Interviewer: The target is a DUF4920 domain-containing protein from Pedobacter, possibly a single domain of it: MKPAAQMEAAMGDKKTVDMKIEGKVVDVCKKKGCWMTLQMPNGDPMRVTFKDYAFFMPMDIVGKNVVLDGIAKKQTISVETLRHYAEDAKKSPEEVAKITDPKKELAFEAKGVVILDK

The starting design is a 93-residue minibinder: GRERILEILERMYEAFQKNLESITLAEFRAMSEEFLRNAAAYLATVSGPERKLLLAAYNQITILEAISEKSFEEYKDRIREAIARFYFEYRRQ

Structure prediction before any mutation:
Amino acid sequence: MKPAAQMEAAMGDKKTVDMKIEGKVVDVCKKKGCWMTLQMPNGDPMRVTFKDYAFFMPMDIVGKNVVLDGIAKKQTISVETLRHYAEDAKKSPEEVAKITDPKKELAFEAKGVVILDK
Amino acid sequence: GRERILEILERMYEAFQKNLESITLAEFRAMSEEFLRNAAAYLATVSGPERKLLLAAYNQITILEAISEKSFEEYKDRIREAIARFYFEYRRQ
Repeated sequence: MKPAAQMEAAMGDKKTVDMKIEGKVVDVCKKKGCWMTLQMPNGDPMRVTFKDYAFFMPMDIVGKNVVLDGIAKKQTISVETLRHYAEDAKKSPEEVAKITDPKKELAFEAKGVVILDK
Repeated sequence: GRERILEILERMYEAFQKNLESITLAEFRAMSEEFLRNAAAYLATVSGPERKLLLAAYNQITILEAISEKSFEEYKDRIREAIARFYFEYRRQ
């Protein structure tokens, strides 16, 4: 088991790795109910999804520490997609044009969860 | 085993269907803990579609144990719906 802060280092060059991580829940999906985010060192919360997303996440889990068993993932968001996001956020054409590189993002697909500080 | 899991799910289903307004968080937690204990034991041996469904129910109920007294009434209907879905889907296994 590793702190979520150490997940990327533990993955090395691999795109997916089975691992068990520990982290603090920062937010949950309020309408869809199928994801949560974990606190990460640089302040960008990491998205966590469950394999079966048919259930919901109560707001009460926010702030709790959890252990997740599952798959650590590196995802790449294309330049095209990033530019669409910037346009939707009403960035200027000049700002959009500066987006020239894909963005790598960490994510986690959970198979199991334990809440440490219920 | 399977019969024990189904019995617990049925009891949870009946409680929420018959007593939605009066069911307490303490009662829900007691049934949830019984479910989690039995499901954890059975997950060690079950496989296939039954395992996937049992694991989904296990994770959902684990997450619901975070619910506090202040928010329990807000979530009662959604809990009832989730339990009903798991009960009927599991019964088909």

Where do they meet?

Designer: Binder helices 3 and 4 cover a largely hydrophobic target surface: the F55 to P58 loop, D60 and I61 in a helix, and strand residues including F50 and V113. All structures here are computed, and every effect on binding is a model's judgment of the interface, not a measurement. Each mutant is compared with the reference, the best design so far.

Interviewer: What does I to Y at position 63, in helix 3, do?

Designer: It is predicted to weaken binding. The isoleucine nestles among target F50, M57, P58, I61 and V113. Tyrosine keeps M57 and V113 and reaches F55, but the pose shifts and binder N59 loses its hydrogen bond to target K111. The ring is probably too bulky here.

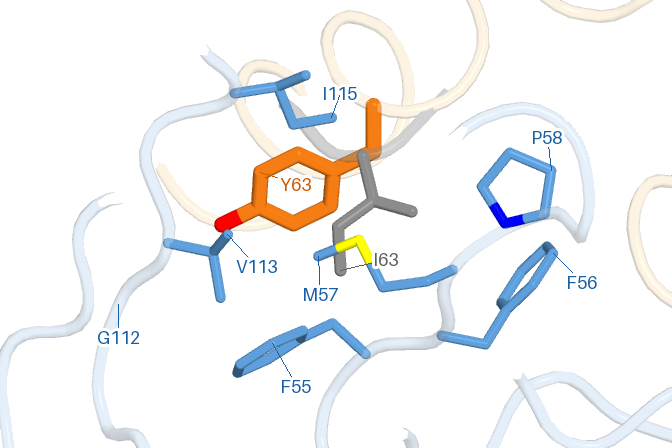
I to Y at position 63 near target F55, M57, P58 and V113, with the old side chain gray, the new one orange and target residues blue. In every panel, a dashed line is a polar contact in that particular model; the description keeps to bonds found in a majority of the models.

Interviewer: And E to M at position 89, in helix 4?

Designer: Predicted binding is essentially unchanged. Methionine meets target Y53, where glutamate has no steady partner, but binder N59 and I63 lose contact with target F50 and I61, respectively. We keep the reference.

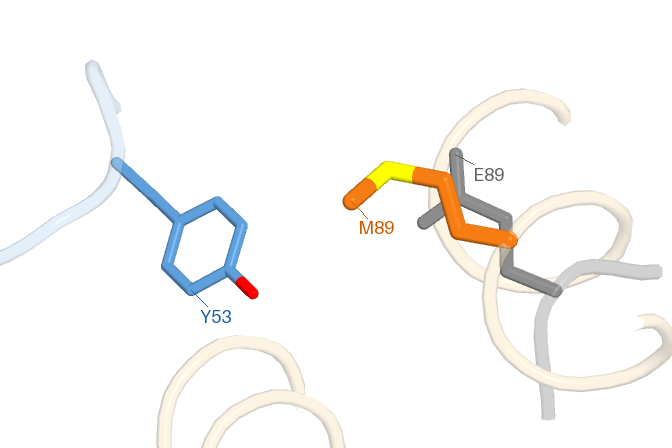
E to M at position 89, beside target Y53.

Interviewer: Suppose we combine A to E at position 56, L to Y at 64, A to R at 66 and Y to L at 75.

Designer: That mutant is expected to be a much weaker binder, and the model cannot place it reliably. In the reference, binder L64 and Y75 both cover target F56 and P58, while A66 sits against target D60, I61 and K64. Resizing them may spoil the fit, though no single substitution can be blamed.

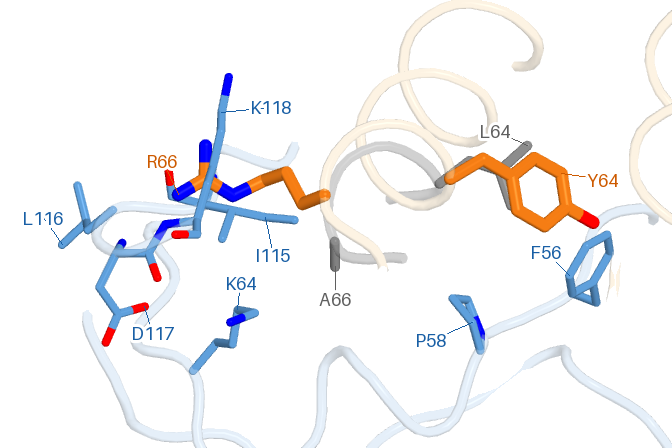
A to R at position 66 and L to Y at 64, overlaid on the reference pose near target F56, P58 and K64.

Interviewer: What about I to N at position 63?

Designer: It is predicted to weaken binding sharply, leaving no trustworthy pose. Asparagine presumably buries a polar amide among hydrophobic side chains. Taken with tyrosine, this suggests that both shape and polarity matter here.

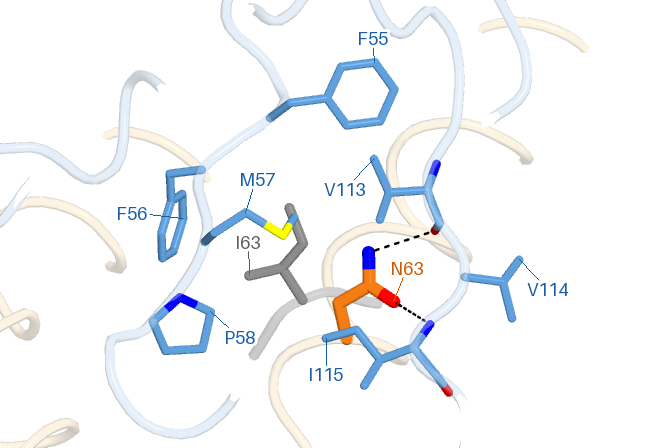
I to N at position 63, near target M57, P58 and V113.

Interviewer: How does R to L at position 85 fare?

Designer: The prediction is about level, so the reference stays. This helix 4 arginine only grazes target A54, and leucine finds no lasting contact, so little seems to be at stake.

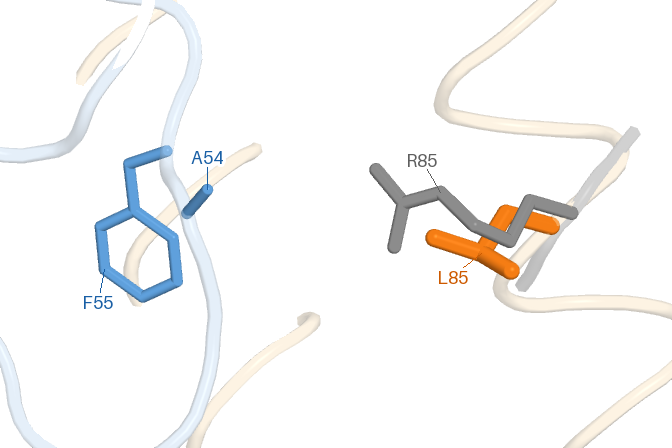
R to L at position 85, near target A54 and F55.

Interviewer: And L to Q at position 55, in helix 3?

Designer: No real change in binding is predicted, and we keep leucine. It brushes target K111, while glutamine brushes K111 and G112. Such a peripheral position apparently tolerates either chemistry.

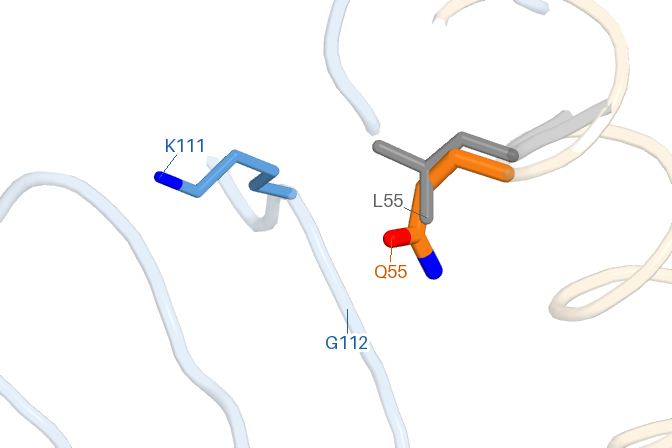
L to Q at position 55, beside target K111 and G112.

Interviewer: What happens with A to E at position 66?

Designer: We expect a weaker binder. Glutamate forms a salt bridge with target K64 and reaches I115, but loses alanine's contact with target D60. A negative charge near that aspartate may cost more than the salt bridge returns.

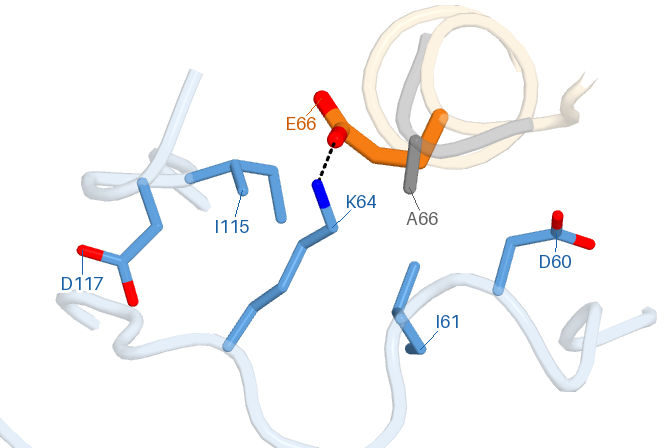
A to E at position 66, among target D60, I61, K64 and I115.

Interviewer: Take A to P at position 41, L to I at 64, S to M at 71 and F to R at 88.

Designer: Together they are predicted to weaken binding greatly, and the placement becomes uncertain. Methionine cannot replace binder S71's hydrogen bond to target D60, and isoleucine reshapes the side chain lying against target F56 and P58. Proline could also disrupt helix 2, away from the interface. These effects cannot be separated.

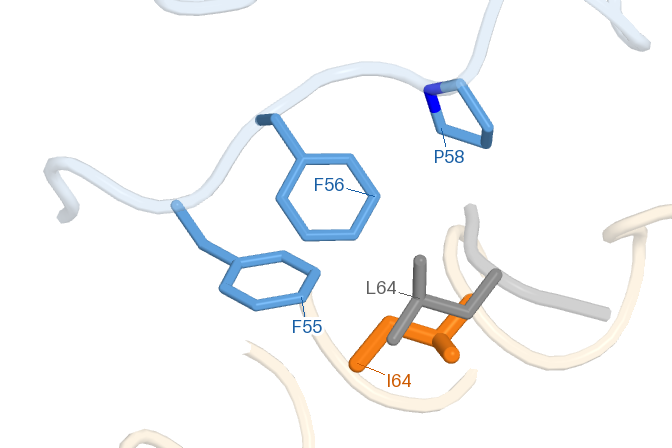
L to I at position 64, near target F55, F56 and P58.

Interviewer: How about Q to I at position 60, T to Y at 62, R to F at 78 and R to M at 85?

Designer: A far weaker binder is expected, with no dependable pose. In the reference, binder Q60 hydrogen-bonds to the backbone of target F56, R78 leans on that residue, and T62 touches target V113. Losing the bond or crowding V113 could matter, but the cause is unresolved.

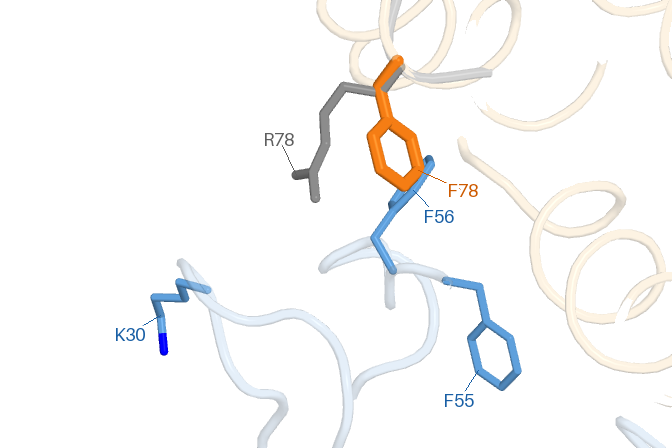
R to F at position 78, overlaid on the reference pose near target K30, F55 and F56.

Interviewer: And L to F at position 20, E to R at 33, T to V at 62 and S to T at 71?

Designer: This set is predicted to weaken binding. Positions 20 and 33 stay off the interface, valine still meets target V113, and threonine preserves the bond to target D60. However, binder A66 loses target D60 and I61, and I63 also loses I61. That loosening may explain the decline, whichever substitution causes it.

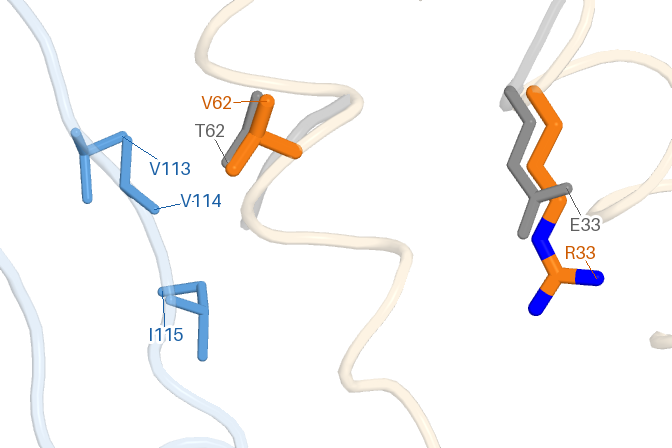
T to V at position 62 and E to R at 33, with target V113, V114 and I115.

Interviewer: What does I to V at position 79, in helix 4, do?

Designer: It is predicted to strengthen binding, and this mutant becomes the reference. The contacts don't explain why: isoleucine skims target F56, valine has no steady partner here, and binder N59 and I63 each lose some contact.

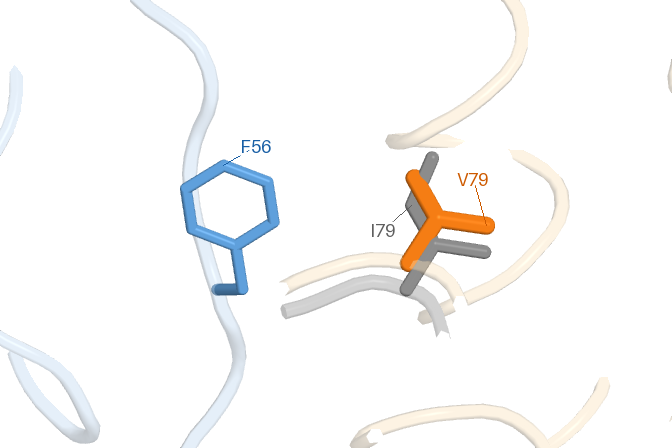
I to V at position 79, near target F56.

Interviewer: Now consider L to I at position 53, Q to F at 60, T to V at 62 and E to M at 89.

Designer: This is expected to be a stronger binder, so all four carry forward. Phenylalanine gives up glutamine's hydrogen bond but lies against target Y53, F55 and F56, and binder F86 gains contact with F55. Valine keeps target V113, while I53 and M89 make no steady contact. Aromatic packing plausibly outweighs the losses, including binder K52's salt bridge to target D52 and N59's bond to V113, but the credit belongs to the group.

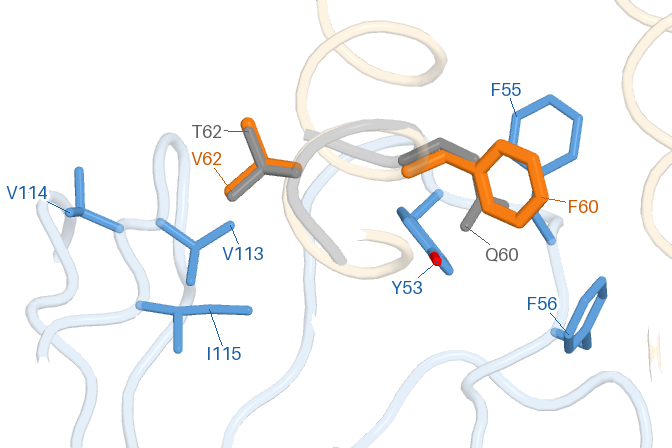
Q to F at position 60 and T to V at 62, with target Y53, F55, F56 and V113.

Interviewer: What about F to M at position 60?

Designer: Binding is predicted to weaken severely, and the model no longer settles on a pose. Methionine is hydrophobic, but offers neither phenylalanine's flat face for the target's aromatic rings nor glutamine's hydrogen-bonding amide, which may be why it falls short.

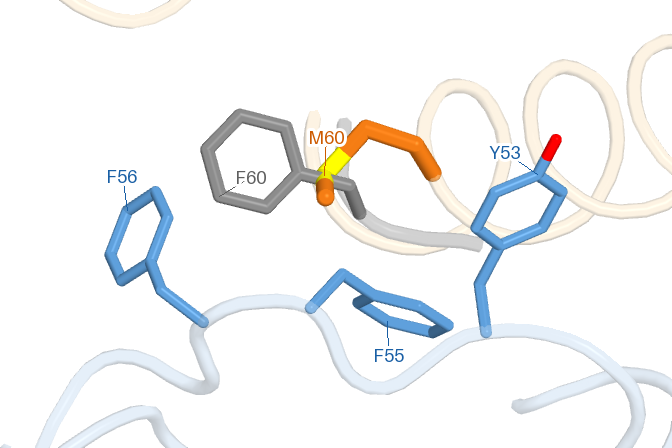
F to M at position 60, beside target Y53, F55 and F56.

Interviewer: And F to M at position 60 together with K to E at 52, A to R at 66 and I to V at 67?

Designer: We expect a much weaker binder. Methionine touches target F55, F56 and M57 but misses Y53. Glutamate loses target D52, and arginine leaves target D60 and I61, although valine retains P58. Binder N59 and V62 both come off target V113, suggesting a loosened hold on the strand.

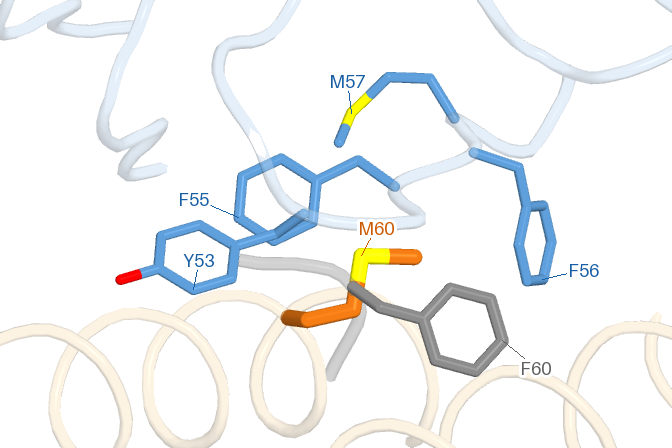
F to M at position 60, with target Y53, F55, F56 and M57.

Interviewer: How do L to E at position 55, A to F at 56, F to V at 60 and I to F at 63 fare?

Designer: They are predicted to weaken binding drastically, with no credible placement. Binder position 60 loses the ring facing the target's aromatics, while 63 gains one where tyrosine seems too large. Either could contribute, as could the other substitutions.

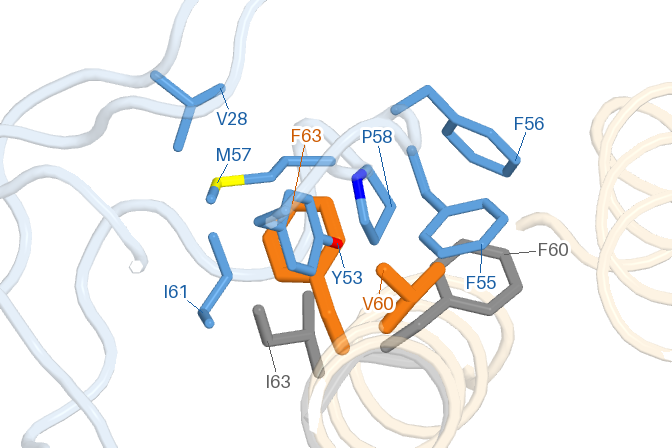
I to F at position 63 and F to V at 60, overlaid on the reference pose near target Y53, F55, F56 and M57.

Interviewer: What about E to V at position 65, in helix 3?

Designer: That mutant is expected to be a far weaker binder. Glutamate only grazes target I115 and K118 in this reference, though it forms a salt bridge with K118 in the starting design. Valine touches nothing steadily, and neighboring binder A66 loses target D60 and I61. Lost charge pairing or valine's poor helix propensity might be responsible.

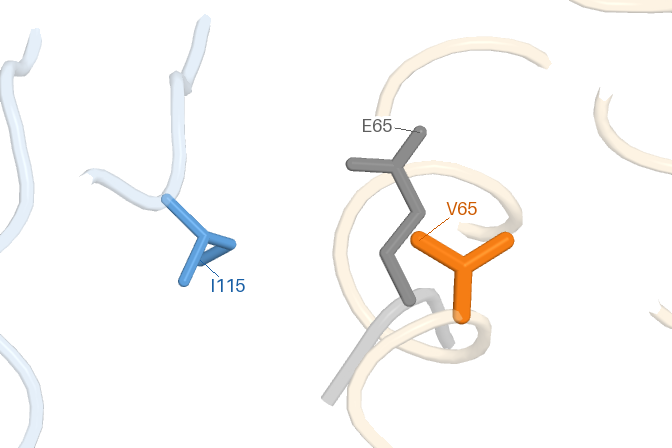
E to V at position 65, near target I115.

Interviewer: And Y to F at position 90, in helix 4?

Designer: The substitution is predicted to strengthen binding and joins the reference. Neither ring has a steady target contact, yet binder N59 regains its hydrogen bond to the backbone of target V113. Any benefit is presumably indirect.

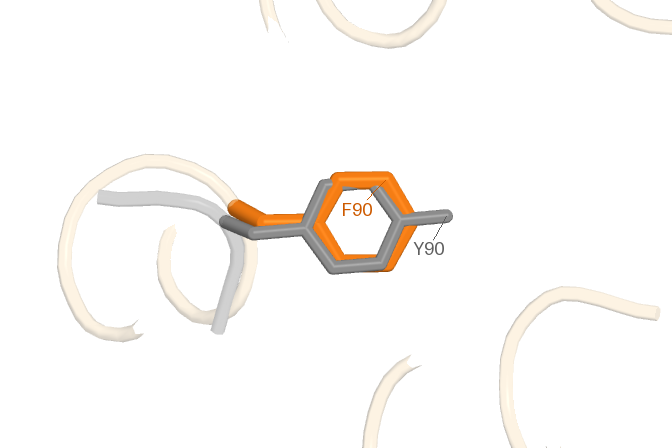
Y to F at position 90, with no target residue close enough to draw.

Interviewer: Suppose we make L to I at position 55, F to E at 60, I to T at 63 and S to T at 68.

Designer: A much weaker binder is expected, and its pose is unreliable. Binder positions 60 and 63 turn polar against the target's hydrophobic patch, a likely though unisolated cause. The set also alters binder S68, a loop residue hydrogen-bonded to target D60.

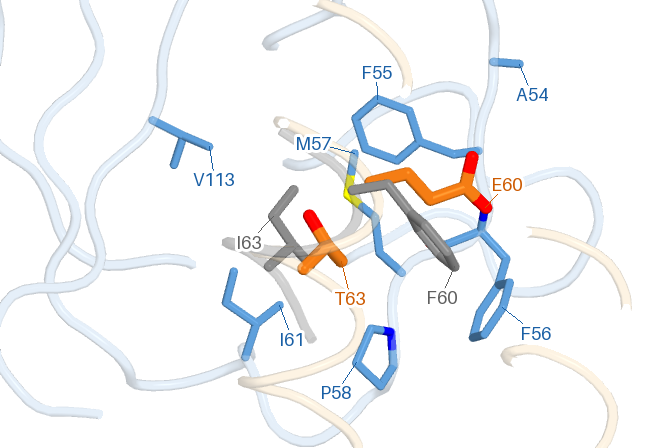
I to T at position 63 and F to E at 60, overlaid on the reference pose near target F55, F56, M57 and P58.

Interviewer: What does S to R at position 71 do?

Designer: It is predicted to weaken binding greatly, leaving the placement in doubt. Serine makes a short-range hydrogen bond to target D60. Arginine complements that charge but is probably too long for the space.

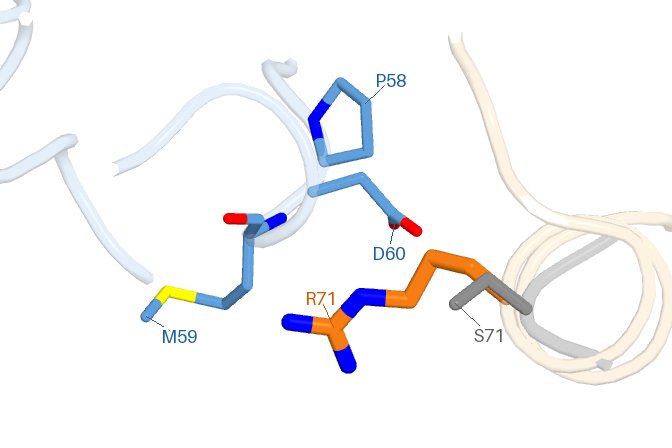
S to R at position 71, overlaid on the reference pose near target P58, M59 and D60.

Interviewer: Which design comes out best overall?

Designer: The one carrying I53, F60, V62, V79, M89 and F90. It has a confidently modelled interface and is expected to be a far stronger binder than the start: GRERILEILERMYEAFQKNLESITLAEFRAMSEEFLRNAAAYLATVSGPERKILLAAYNFIVILEAISEKSFEEYKDRVREAIARFYFMFRRQ

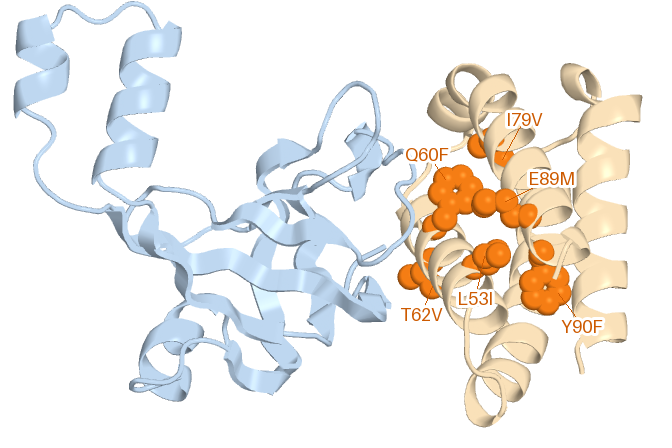
The final complex, with the target pale blue, the binder pale orange and side chains that differ from the start as orange spheres.

Interviewer: So what does this target want from a binder?

Designer: The predictions favor a close hydrophobic fit with polar anchors around it. Isoleucine at binder position 63 fills the patch formed by target F50, F55, M57, P58, I61 and V113. Phenylalanine at 60 suits target F55 and F56, while binder L64 and Y75 cover target F56 and P58, although those two change only in groups.

Around that core, binder N59 bonds to the backbone of target K111 and V113, and the small hydroxyl side chains of S68 and S71 hold target D60. The predictions also favor glutamate at binder position 65, near target K118, and alanine at 66. Valine at 79 and phenylalanine at 90 help for less evident reasons.

They argue against bulky or polar residues at 63, methionine at 60, valine at 65, and longer charged side chains at 66 or 71, even where an opposite charge lies nearby on the target.